Client: A methionine in a loop of my target, bacterial 50S ribosomal protein L14, lies against the framework of my nanobody. I have questions about changes to this binder, whose residues I number sequentially along the chain.

The target is: MRKGLLKCKVGKGMFKGEKIVAFDVVGGKVNSTIVNEKDVEGTFLKVKICKTRRNGNEILVRIPGEPFSSRKIWIPKSRVWVPA

The starting nanobody is: QVQLVESGGGSVQAGGSLRLSCAASGSTSSILNMGWFRQAPGKEREGVAALATDSNETYYANSVKGRFTVSLDNAKNTVYLQMNSLKPEDTALYYCAALVAESLSSGEKLGFKYWGQGTQVTVSA

Folding the sequences together gives this model.
């Protein structure tokens, strides 16, 4: 699974060692989630790239969570960076 | 603009249960997350539980996992905190707060912007 960086807004989480993030998703909507601070670098959330939609403009990513609670979300390609 | 009103606080004996409610009104479609915070006298305010409104994903402080449950009634724009197996250490003023996504453009900070007045929970030994 390829690693990616999802552009997001970052704020203080509710709990020690965590941050809250908000990011654009497909459809012009915004989602939020609470993640471990280790999963955030600057204004980017570390994600795993699952696949690209056939139109080439949307990327399915897996956002971090506990081992059993991570979820997949379709993201506009312009919001996802692939590190070298 | 979002207004939040908590209710359901009270006094119970250790081991008891309470259900807190947080009714939201105003521009509720902008709410991304509803959180419960608490503050005991002489202590800093701390997060208790949260719910992401789009996914219904829930988050809990370690001290309340397995005892507290946060839930959302979309029809009523109301978030609940079911508190079971209450301990004296849970005694605090409980606040509901809303995180809103007005814009992801530059210059705006992400944070819980709207807060209720709080509802007192007292757990006696």

Consultant: That methionine is M14, and it meets the binder's F37, A50 and F112. Nearby, the binder's CDR3 lies along the target's strands at K9 and I20 to F23, while CDR1 and CDR2 meet the stretch from V30 to I34. All structures and outcomes here are computed, so real binding may differ. Each candidate is compared with the parent sequence, the best design up to that point.

Client: Do D54Y, L99F and L110W confer improved recognition of the target?

Consultant: No, predicted recognition worsens. In CDR2, Y54 trades a hydrogen bond to the target's N31 for packing. In CDR3, F99 reaches more of the target, but W110 leaves the leucine's patch of target K9, V10 and I20 to A22. That loss is a plausible cause, though the changes come together.

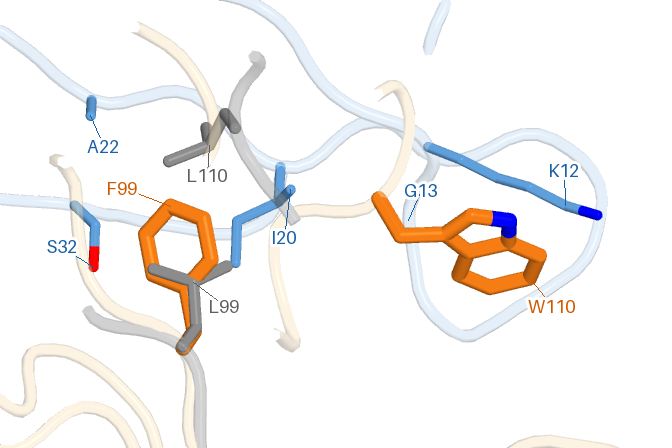
L110W and L99F near target K12, G13, I20, A22 and S32, with the old binder laid onto the new pose, old side chains gray, new ones orange and target residues blue. In every panel, a dashed line is a polar contact in that particular model; the text follows the consensus of the predictions, so the two can differ.

Client: How would A52S and E57T change the binder's engagement with the target?

Consultant: They leave predicted engagement about the same. Both are in CDR2. The S52 hydroxyl bonds to the backbone of the target's S32, while T57 gives up a hydrogen bond to target T33 and a salt bridge with R71. Gains and losses may cancel.

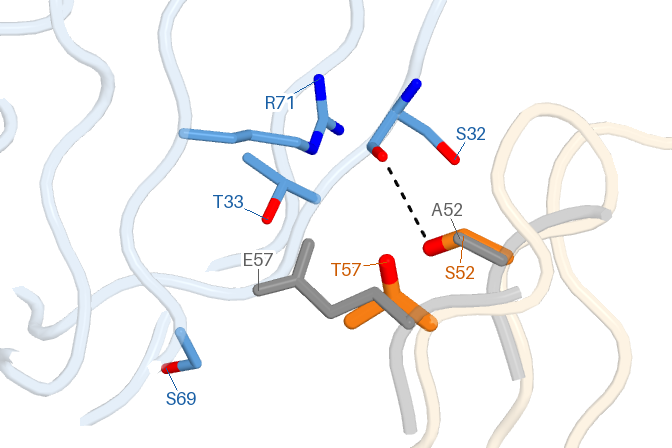
E57T and A52S with target S32, T33, S69 and R71.

Client: Explain what E57Q alone does to binding.

Consultant: It leaves predicted binding essentially unchanged. The neutral glutamine loses those same links to target T33 and R71 and only grazes E66, so the glutamate's contacts seem dispensable.

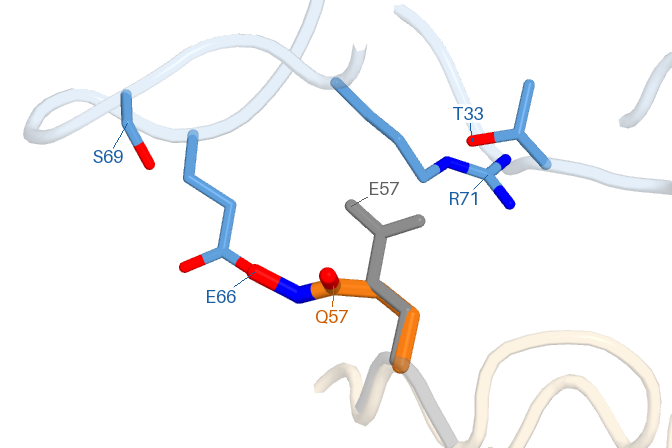
E57Q with target T33, E66, S69 and R71.

Client: Is binding gained or reduced with A50Y and S55G?

Consultant: Reduced, in the prediction. In the parent's CDR2, A50 rests on the target's M14 and S55 on its R71. Tyrosine may crowd the methionine and glycine removes a side chain, but the candidate has no reliable pose to show which matters.

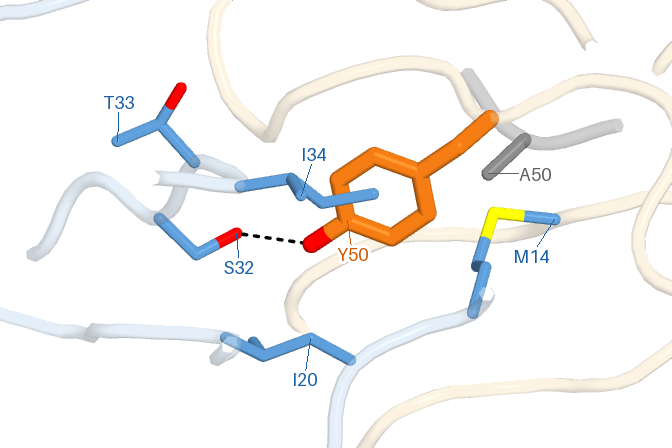
A50Y with target M14, I20 and S32 to I34.

Client: Up, down, or flat: binding after A50F, D54K and F112Y?

Consultant: Sharply down, as modelled, with no trustworthy placement of the binder. Positions 50 and 112 both border the target's M14 and both grow, while lysine reverses the charge of the aspartate that bonds to target N31. Crowding is possible, but unproven.

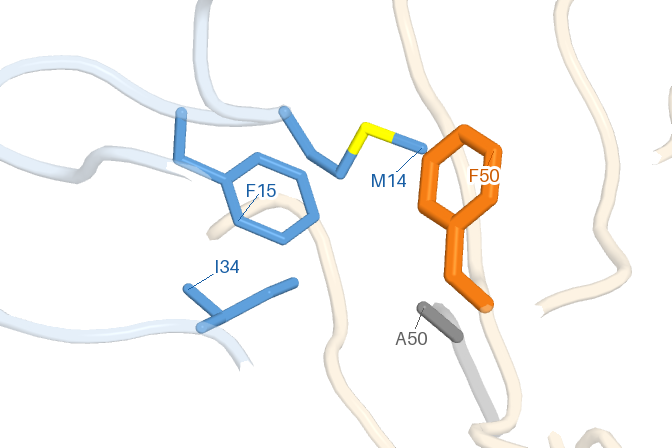
A50F with target M14, F15 and I34.

Client: Do D54R, L99Y and L110G improve recognition?

Consultant: No, predicted recognition is far worse, and the pose is too uncertain to read. Glycine removes the leucine that covers target V10 and I20 to A22, tyrosine enlarges another contact with I20, and position 54 turns positive. Any of these could contribute.

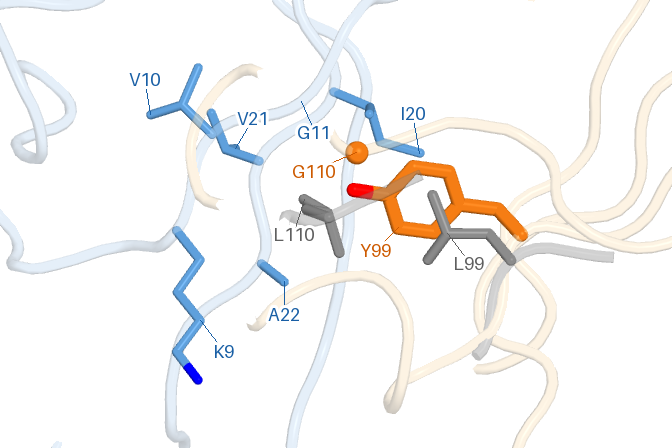
L110G and L99Y with target K9 to G11 and I20 to A22.

Client: How would Y59I, L104F and F112L change engagement?

Consultant: They greatly weaken predicted engagement, leaving no dependable pose. Isoleucine cannot make the hydrogen bond from CDR2's Y59 to target T33. The CDR3 changes reshape side chains that lie against the target's F23 and M14, respectively.

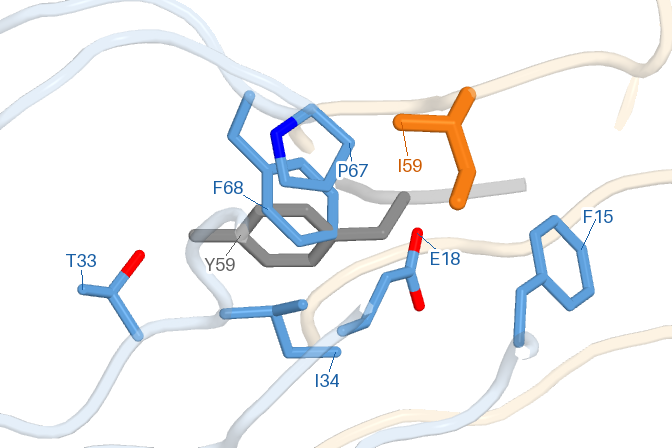
Y59I with target F15, T33, I34 and F68.

Client: Explain what L104W does to binding.

Consultant: It leaves modelled binding about level. Tryptophan keeps the leucine's contacts with target K9, F23 and V30, adds C8 and A22, and forms a backbone hydrogen bond to K9. There appears to be room here, but extra bulk brings no clear benefit.

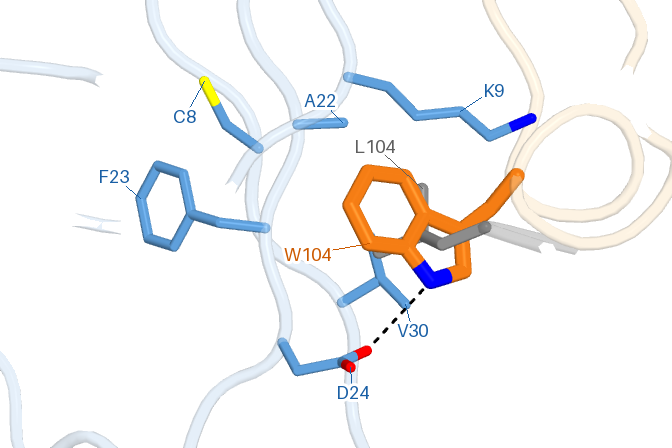
L104W with target C8, K9, A22, F23, D24 and V30.

Client: Is binding gained or reduced with L32W, L110I and F112V?

Consultant: Greatly reduced, by prediction. The parent's L32, in CDR1, sits against target V30 and S32, while L110 and F112 cover the area around I20 and M14. The replacements are all hydrophobic, so shape may be the problem, but no clear pose emerges.

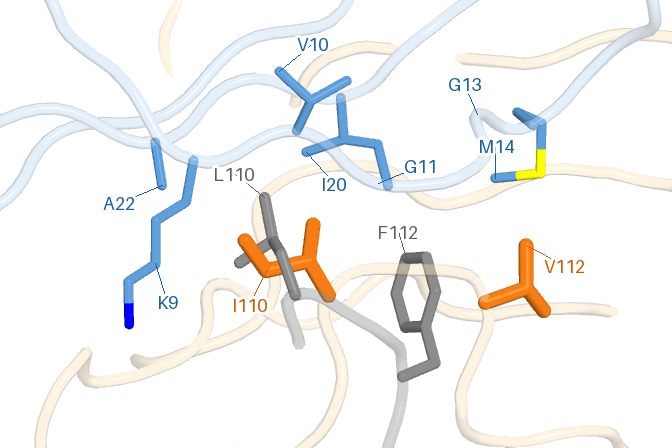
L110I and F112V with target K9, V10, M14, I20 and A22.

Client: Up, down, or flat after A52S, S105D and G111E?

Consultant: Up, in the prediction, and this becomes the parent sequence. The binder's S52 and D54 both bond to the backbone of target S32. In CDR3, D105 loses serine's backbone bond to target K9 and skims R79, but the binder's S103 now bonds to K9. E111 has no lasting contact. Satisfying a strand's backbone may help, yet A52S gives no gain alongside E57T, so the credit stays shared.

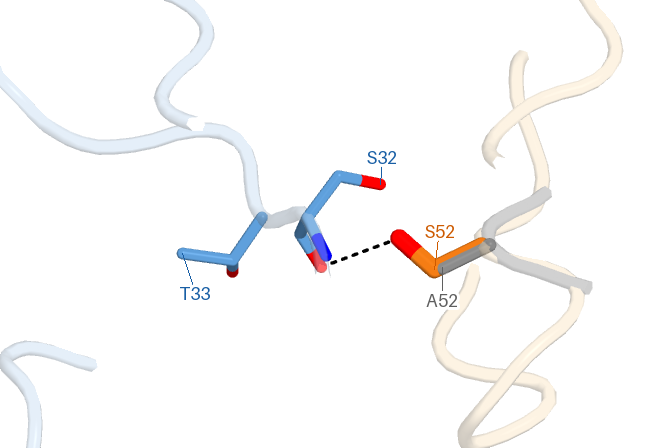
A52S with target S32 and T33.

Client: Do S52L and F112Y improve recognition?

Consultant: No, computed recognition worsens. L52 touches target T33 and F68 but loses the backbone bond to S32, and Y112 shifts from the target's M14 to I20. The binder's L32 also loses its bond to target S32, and its E57 the bond to T33, suggesting a looser hold on that strand.

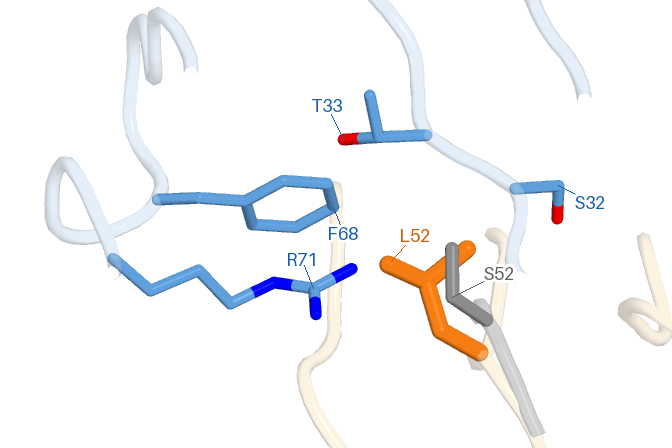
S52L with target S32, T33, F68 and R71.

Client: How would D54M and L99N change engagement?

Consultant: They are predicted to weaken it severely, with no credible pose. Methionine cannot reproduce D54's bond to the target's S32 backbone or its present salt bridge with R71. Asparagine puts a polar group where leucine meets the target's hydrophobic I20. Their effects cannot be separated.

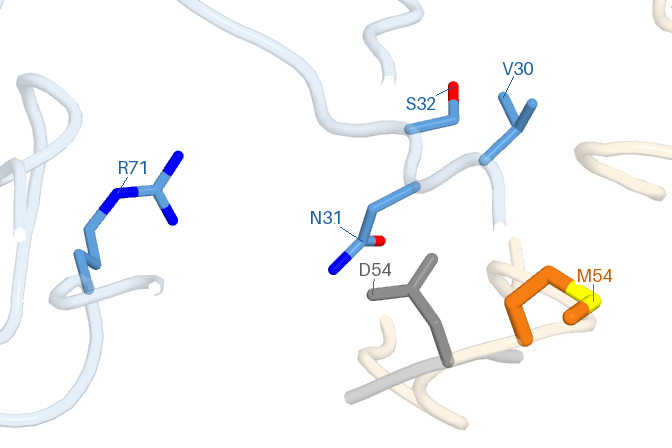
D54M with target V30, N31, S32 and R71.

Client: Explain what L32V and L104I do to binding.

Consultant: They enhance predicted binding, and both pass into the parent sequence. V32 preserves the packing on target V30 and S32 and the backbone bond to S32. I104 keeps target K9 and A22 to D24 while reaching K7 and R79. The branched side chains may fit better, even though the binder's D105 now sits near the like-charged target D24.

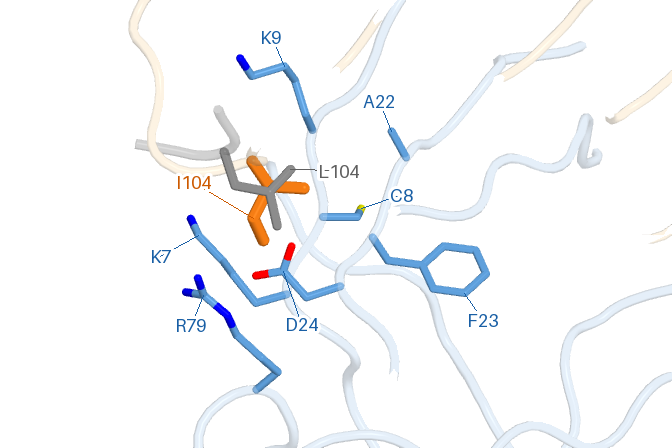
L104I with target K7 to K9, A22 to D24 and R79.

Client: Is binding gained or reduced with V32I and S52E?

Consultant: Neither; the prediction is about the same. I32 matches valine's contacts, and E52 still bonds to the target's S32 backbone. The binder's D54 swaps target S32 and R71 for N31 and K29, so this polar network seems able to rearrange.

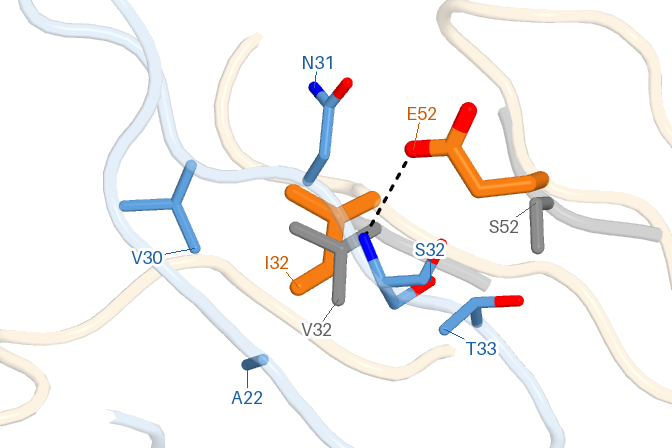
V32I and S52E with target A22 and V30 to T33.

Client: Up, down, or flat after D54T, Y59L and L110N?

Consultant: Far down, as computed, and the binder has no settled position. The changes remove the charge facing target R71, the hydroxyl bonding to T33 and the leucine covering V10 and I20 to A22. Polar asparagine seems ill suited to that largely nonpolar patch, though it is not tested alone.

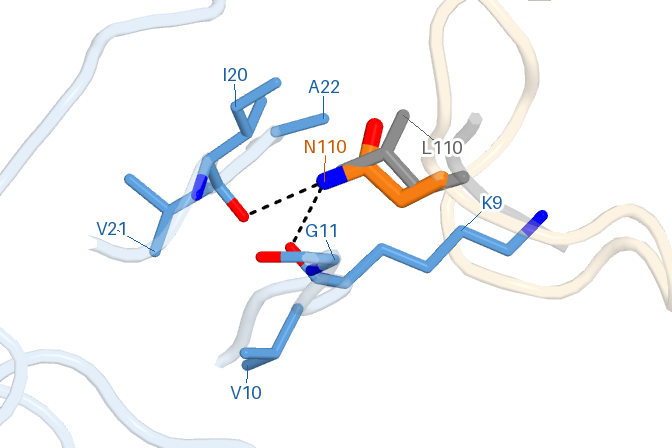
L110N with target K9 to G11 and I20 to A22.

Client: Do V32I, A50L and D54L improve recognition?

Consultant: No; predicted recognition is largely unaffected. I32 again behaves like valine. L50 stays against target M14, although the binder's F112 loses touch with it. L54 replaces aspartate's polar bonds with packing on target K29 and N31. Aspartate therefore looks replaceable, so its loss alone may not explain the earlier setbacks.

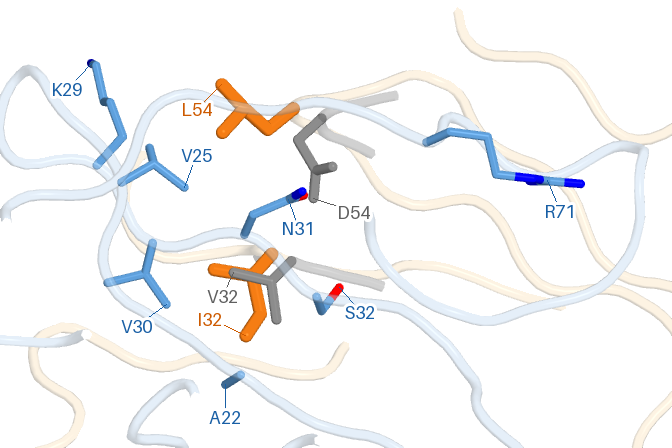
D54L and V32I with target K29 to S32 and R71.

Client: How would S55G alone change engagement?

Consultant: It weakens predicted engagement. Serine packs against and hydrogen-bonds to the target's R71, whereas glycine makes no stable contact. The binder's S52 and D54 also let go of the target's S32 backbone, so the serine may help hold CDR2 in shape.

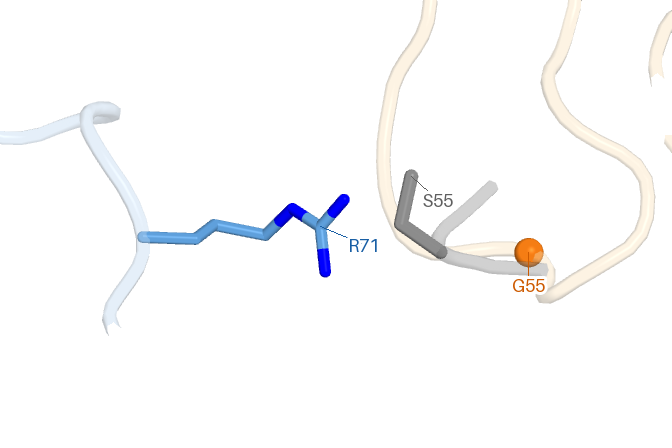
S55G with target R71.

Client: Explain what S106Y and E108N do to binding.

Consultant: They impair modelled binding. Both CDR3 positions face the target's K9. Y106 retains the backbone bond but loses serine's other hydrogen bond, and N108 only brushes the lysine. New contacts with target C8 and D24 apparently do not compensate.

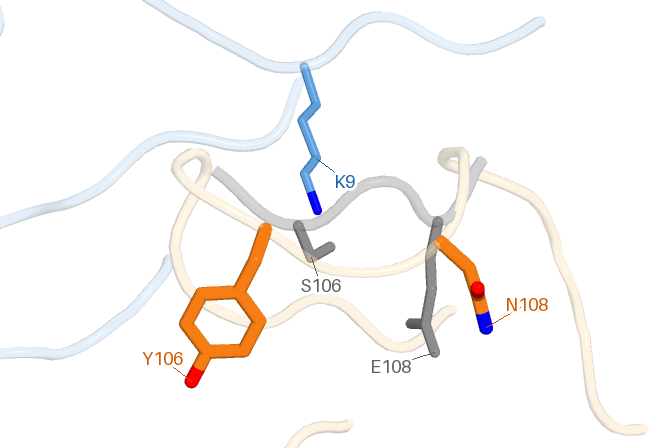
S106Y and E108N with target K9.

Client: Is binding gained or reduced with N33M?

Consultant: Gained, in the prediction, and the change is kept. In CDR1, asparagine touches only the target's I20, while methionine also reaches S32, T33 and I34. A longer, nonpolar side chain probably fills the space between these strands better. The gain comes despite the binder's E57 losing its salt bridge with target R71 and its L99 leaving I20.

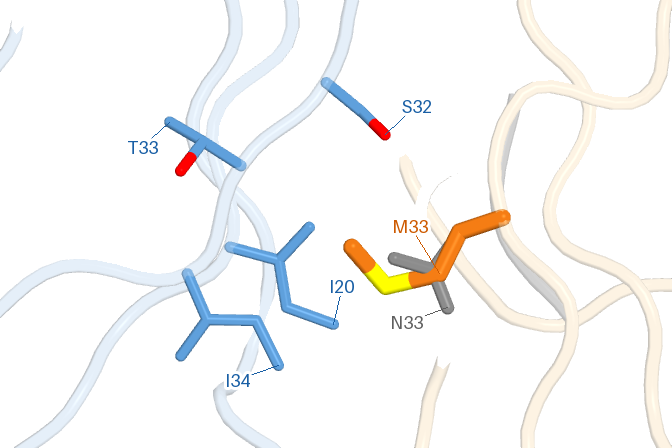
N33M with target I20, S32, T33 and I34.

Client: Which design comes out best?

Consultant: That last candidate, carrying L32V, N33M, A52S, L104I, S105D and G111E. Its predicted binding is far better than the starting design's, and its interface is modelled with confidence.

Its sequence is: QVQLVESGGGSVQAGGSLRLSCAASGSTSSIVMMGWFRQAPGKEREGVAALSTDSNETYYANSVKGRFTVSLDNAKNTVYLQMNSLKPEDTALYYCAALVAESIDSGEKLEFKYWGQGTQVTVSA

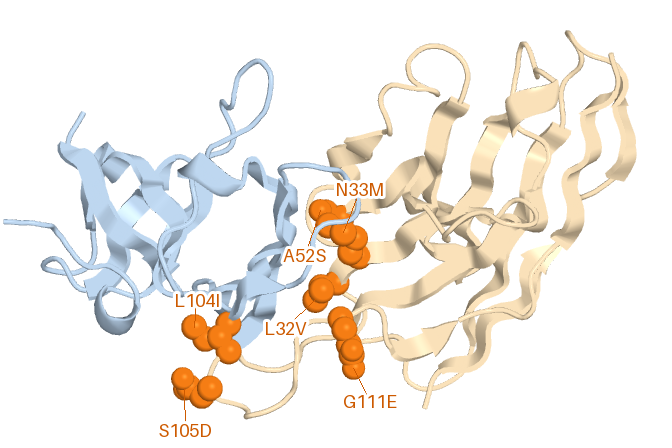
The final complex, with the target pale blue, the binder pale orange and side chains that differ from the start as orange spheres.

Client: What does this target want from a binder?

Consultant: The predictions favor well-fitted nonpolar side chains on the target's strands: methionine at binder position 33 between I20 and I34, valine or isoleucine at 32 against V30, isoleucine at 104 by F23, and leucine at 110 across V10 and I20 to A22. They also favor keeping the binder's F112 by target M14 and its Y59 by F15, T33 and I34. Among these, only N33M is tested alone.

Around that core, they favor hydrogen bonds: binder S55 beside target R71, serine or glutamate at 52 for the target's S32 backbone, and binder S106 and E108 at target K9. The salt bridges from binder positions 54 and 57 appear optional.

The clearest thing to avoid is glycine at binder position 55. Aromatic rings at 50 and replacements at 59, 110 or 112 also accompany weaker predicted binding every time, though always in combination with other changes.